# Side-chain requirements of a nanobody against peptidase M15A

The site addressed here, on peptidase M15A from Burkholderiales, posed a problem of mixed chemistry. Aliphatic and aromatic side chains shared the surface with serines, glycines and basic residues, so a binder had to cover nonpolar groups without leaving polar ones unsatisfied. All structures and outcomes described below were predicted by computation, and none was measured.

Target sequence: MPESPPPDIQLAPHFRLSELVISPSGERAGLRNEPQATQVRNLRRTAQWLETLRGALGCPITVLSGYRSPAVNKLVGGSNQSAHLRGLAADFIAPAFGSPRAVCERVLSLGLSFDKLMFDQLIYEGSWVHVGLAEVGAPMRNQVLTAVFAKGVPTQYRAGLV

Starting nanobody (VHH): QLQLVESGGGLVQAGGSLRLSCTASGFTFKMGWFRQGPGKEREFVASINSIVGSPNYADSVKGRFTISRDNAKNTLYLQMNSLKSEDTAVYYCAAVTEPRYGLGLEDYVDLYWGKGTRVTVSS

Numbering is sequential along each chain and follows no antibody scheme. Residues belong to the binder unless assigned to the target. Each candidate was built on, and compared with, the current lead, initially the starting nanobody.

## 1. F27M+F29L

F27 lay against target L64 and I93, and F29 against target S127 and W128. Incorporating F27M+F29L was predicted to leave affinity about the same, and the lead was retained. M27 only grazed its partners and L29 shifted to target L64, while P99 and Y101 gained contacts that may have offset the loss of the rings.

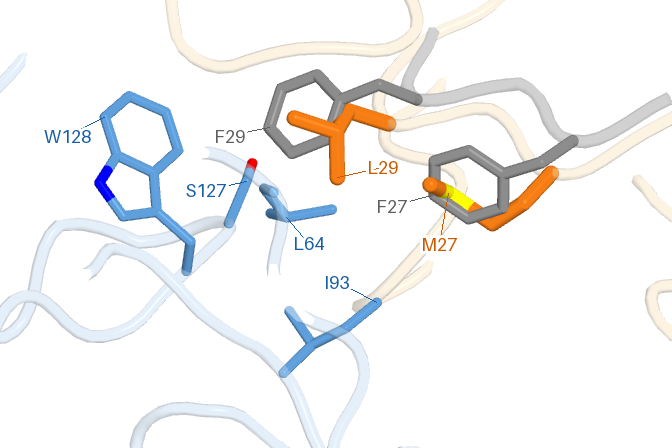
F27M+F29L near target L64, I93, S127 and W128, with old side chains gray, new ones orange and target residues blue. Each close-up shows one of several predicted models, with close polar atoms joined by dashes; the discussion ignores those that don't recur across predictions.

## 2. L111F

L111 formed a backbone hydrogen bond to target R28. The binder bearing L111F was predicted to engage the target far less tightly than the current lead. No reliable pose emerged. Since phenylalanine offers the same backbone, its bulk may have been the difficulty.

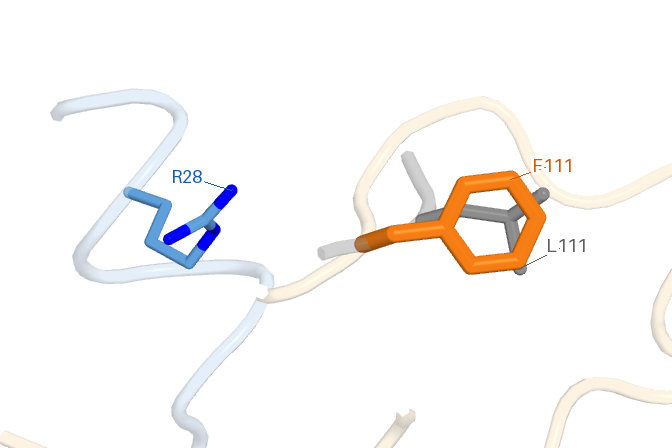
L111F beside target R28.

## 3. E98N+P99I

E98 rested on target P24 and S25, hydrogen bonding to the serine's side chain and backbone, while P99 met target L64 and W128. The E98N+P99I variant's computed affinity sank far below that of the current lead. The binder could not be placed confidently, perhaps for want of the glutamate's reach and charge, the proline's rigidity, or both.

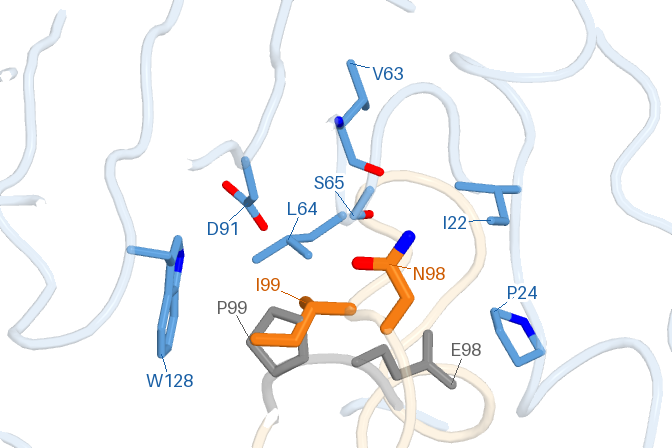
E98N+P99I superimposed on the lead's pose, near target P24, L64 and W128.

## 4. G102V

G102 made only marginal contact with target T155. Incorporating G102V was predicted to boost affinity greatly, and this candidate became the lead. V102 merely brushed target F149, although neighbouring L103 gained contact with target K151. These small changes hardly explained the gain; valine may have restricted the loop to a favorable shape.

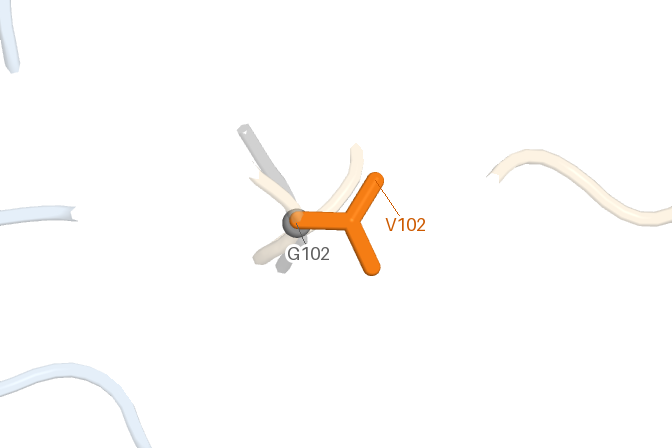
G102V, with no target residue near enough to be drawn.

## 5. L103D+D110K

L103 contacted target F149, A150 and K151, and D110 held target R28 through a salt bridge and a backbone hydrogen bond. The binder bearing L103D+D110K was expected to bind far less tightly than the current lead. Its placement was uncertain. Lysine may have repelled the arginine, and aspartate may have been costly to desolvate beside an aromatic ring.

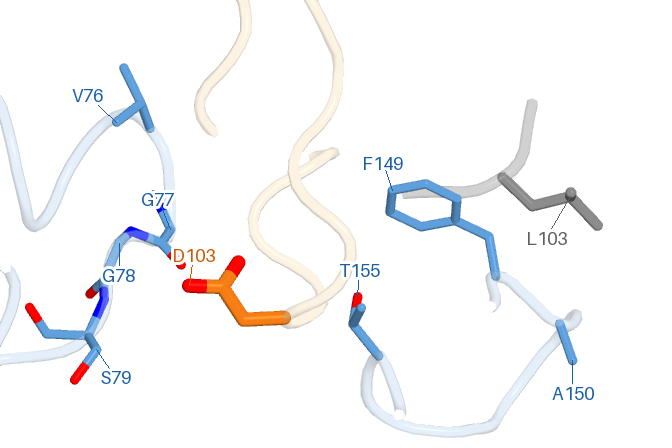
L103D superimposed on the lead's pose, near target V76, F149, A150 and T155.

## 6. F27T+L111Q

F27 covered target L64 and I93, both strand residues, and L111 made its backbone bond to target R28. The F27T+L111Q variant's predicted affinity fell far below the lead's. No dependable pose was obtained. Threonine was plausibly too short and polar for the aliphatic pair, though L111Q could also have been responsible.

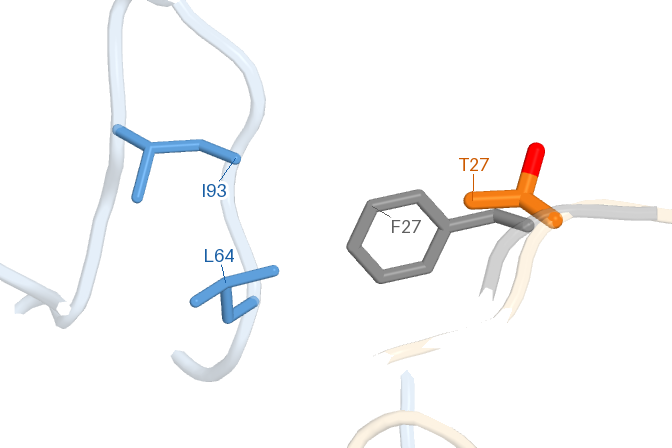
F27T superimposed on the lead's pose, beside target L64 and I93.

## 7. F27W+Y112E

Y112 leaned on target R28, and F27 on target L64 and I93. Incorporating F27W+Y112E was predicted to reduce affinity sharply. The binding geometry was unresolved. Tryptophan may have been too large, or glutamate, despite its complementary charge, a poor substitute for a ring against arginine.

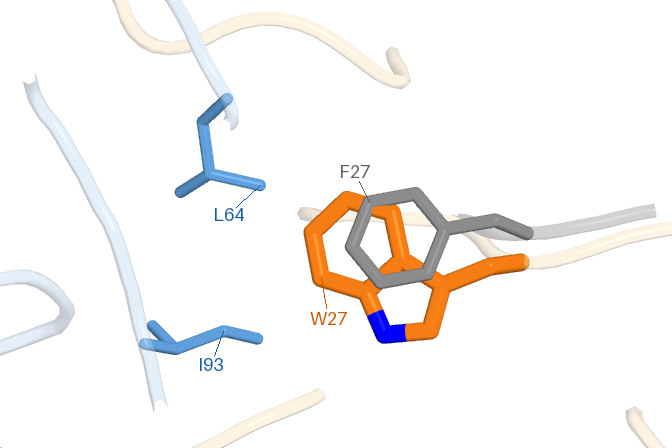
F27W beside target L64 and I93.

## 8. F29Y+V52L+E98A

F29 touched target L64, S127 and W128, V52 touched target P100 and S127, and E98 bonded to target S25. The binder bearing F29Y+V52L+E98A was modelled as engaging far less tightly than the current lead. It adopted no trustworthy pose. Removal of the glutamate's hydrogen bonds was a likely contributor, consistent with candidate 3, although neither candidate isolated it.

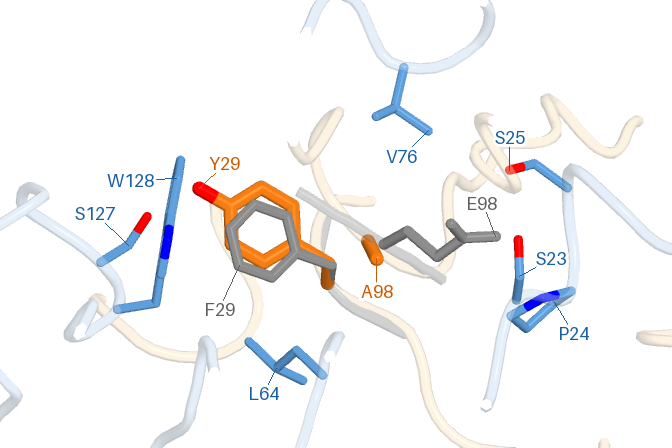
F29Y+E98A superimposed on the lead's pose, near target P24, S25, L64, S127 and W128.

## 9. D110N

D110 paired with R28 in a target helix. The D110N variant's computed affinity dropped far below the lead's. N110 preserved the backbone hydrogen bond but lost the salt bridge. Because the two side chains are nearly the same size, this single mutation pointed to the negative charge as the important property.

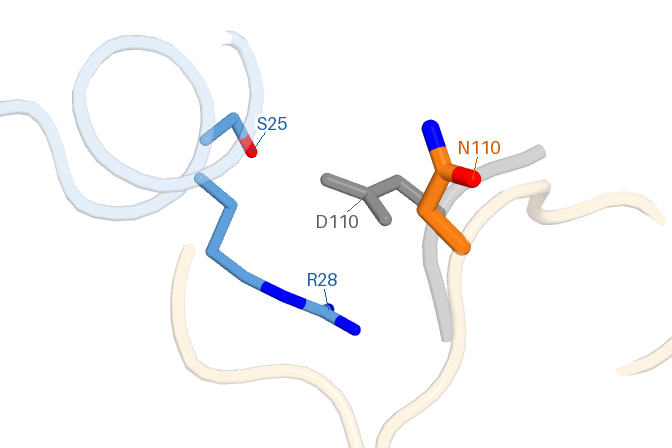
D110N beside target S25 and R28.

## 10. F29L+N49D+R100G

F29 sat against target L64, S127 and W128, N49 hydrogen bonded to target S127, and R100 touched target V76. Incorporating F29L+N49D+R100G was predicted to boost affinity, and all three mutations passed into the new lead. L29 retained target W128, D49 kept the hydrogen bond, and G100 skimmed target W128 and F149. K30 gained a bond to target S127 as I51 and V52 withdrew from it, and P99 reached target D91. Removing the arginine may have let the loop settle, but no single mutation could be credited.

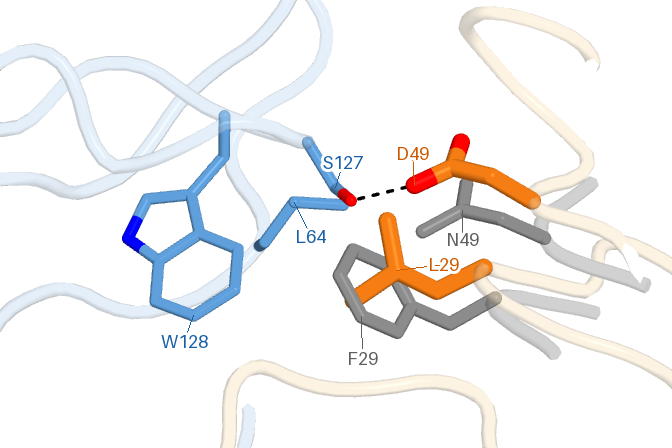
F29L+N49D near target L64, S127 and W128.

## 11. I51P+V52K

I51 and V52 both contacted target P100, and I51 also reached target I93. The binder bearing I51P+V52K was predicted to hold the target far less tightly than the current lead. P51 met target P95 instead, while K52 only grazed target P95, G98 and S99. The pair had apparently given up a nonpolar patch suited to branched aliphatic side chains.

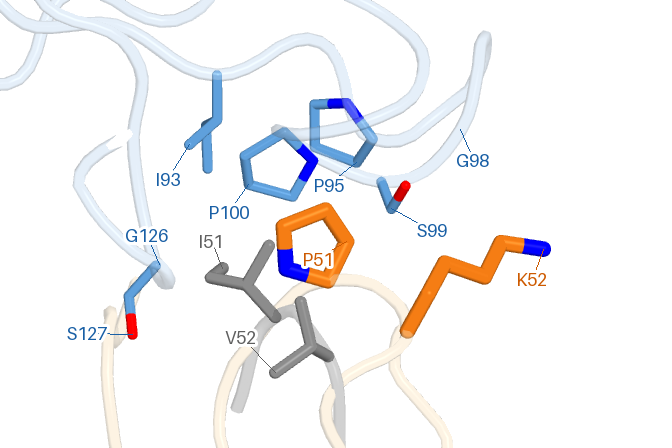
I51P+V52K near target I93, P95, G98, S99 and P100.

## 12. D49S+L103A

D49 hydrogen bonded to target S127, and L103 lay on target F149 and A150. The D49S+L103A variant's predicted affinity rose above that of the current lead, which it replaced. S49 kept the bond, and A103 touched target K151 as well as both earlier partners. I51 regained target S127, while K30 lost its bond there. Smaller side chains at either position may have allowed a closer approach to these target loops.

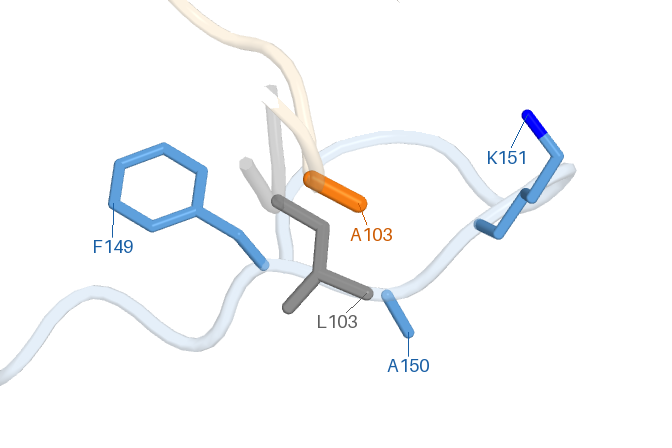
L103A beside target F149, A150 and K151.

## 13. S49D+G100Q+V102I

S49 bonded to target S127, G100 lightly touched target V76, W128 and F149, and V102 brushed that same phenylalanine. Incorporating S49D+G100Q+V102I was expected to reduce affinity greatly. D49 nevertheless kept the bond, Q100 met target V76, and I102 remained peripheral, although I51 lost target S127. The contacts offered no clear explanation; added bulk may have strained the fit.

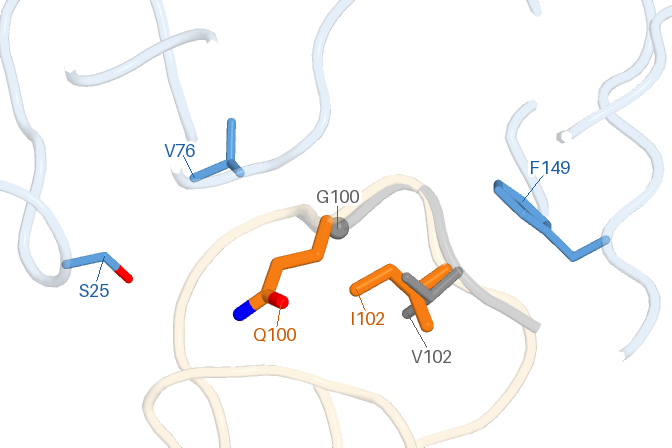
G100Q+V102I near target S25, V76 and F149.

## 14. L29I+Y101T

L29 contacted target L64 and W128, while Y101 hydrogen bonded to target R68 and lay across it and target V76, G77 and G78. The binder bearing L29I+Y101T was predicted to engage far less tightly than the current lead. I29 kept both partners, whereas T101 made only a contact with target G77 and a backbone bond to target V76. A103 also lost target A150 and K151. Loss of the tyrosine, whose flat ring suits a glycine-rich surface, seemed the likelier cause.

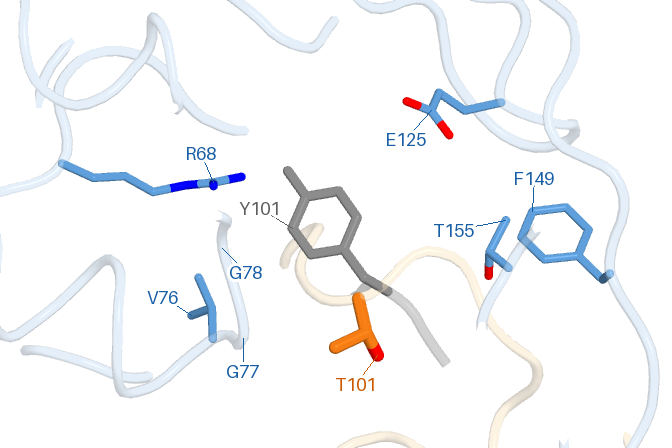
Y101T near target R68, V76, G77 and G78.

## 15. I51N+Y101T+A103L

I51 touched target I93, P100 and S127, Y101 spanned target R68 and V76 to G78, and A103 met target F149 to K151. The I51N+Y101T+A103L variant's computed affinity sank far below the lead's. No convincing pose was found. Leucine at 103 had been compatible with earlier leads, so suspicion fell mainly on the polar residue at 51 and the missing ring at 101.

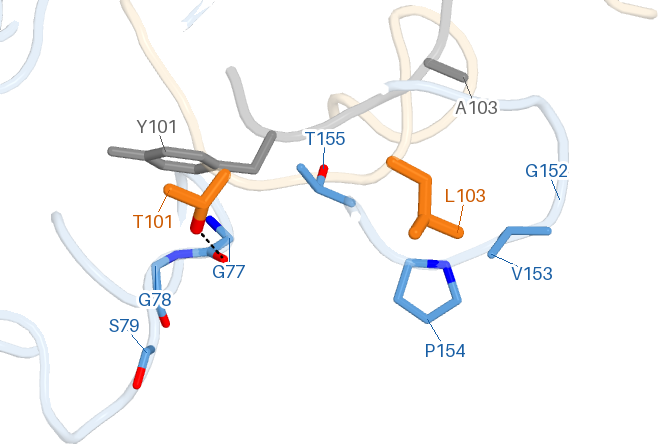
Y101T+A103L superimposed on the lead's pose, near target G77, G78, S79 and T155.

## The preferred design and its interface

Candidate 12 was the best design overall. It carried F29L+N49S+R100G+G102V+L103A relative to the start, with far higher predicted affinity and a confidently modelled interface.

Final sequence: QLQLVESGGGLVQAGGSLRLSCTASGFTLKMGWFRQGPGKEREFVASISSIVGSPNYADSVKGRFTISRDNAKNTLYLQMNSLKSEDTAVYYCAAVTEPGYVAGLEDYVDLYWGKGTRVTVSS

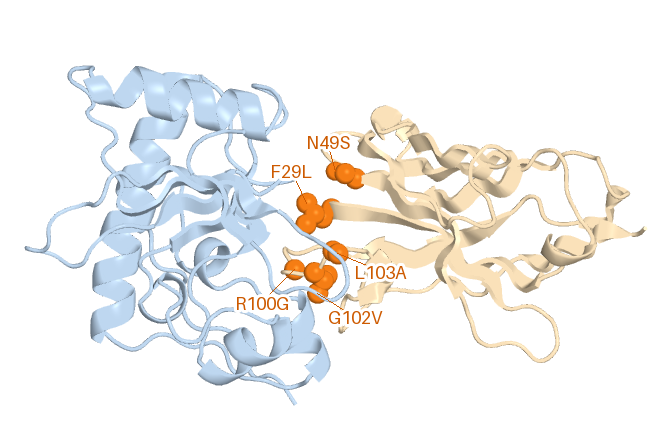
The final complex, with the target pale blue, the binder pale orange and side chains differing from the start as orange spheres.

The predictions favored acidic side chains opposite the target's basic ones. The clearest case was D110 against target R28; E106 and D107 also paired with target K151 but were never varied. Polar contacts came from E98 at target S25 and a small hydrogen-bonding residue at 49, facing target S127. Nonpolar coverage of target L64, I93, P100 and W128 came from F27, L29, I51, V52 and P99, while Y101 lay over target R68 and V76 to G78, and Y112 against target R28.

Around Y101, the predictions preferred compact residues: glycine at 100, valine at 102 and alanine at 103, with only the valine's benefit isolated. They disfavored neutralizing D110 and placing phenylalanine at 111. On the weaker evidence of combined mutations, they also argued against threonine or tryptophan at 27, polar residues at 51 or 52, and replacement of E98, P99, Y101 or Y112.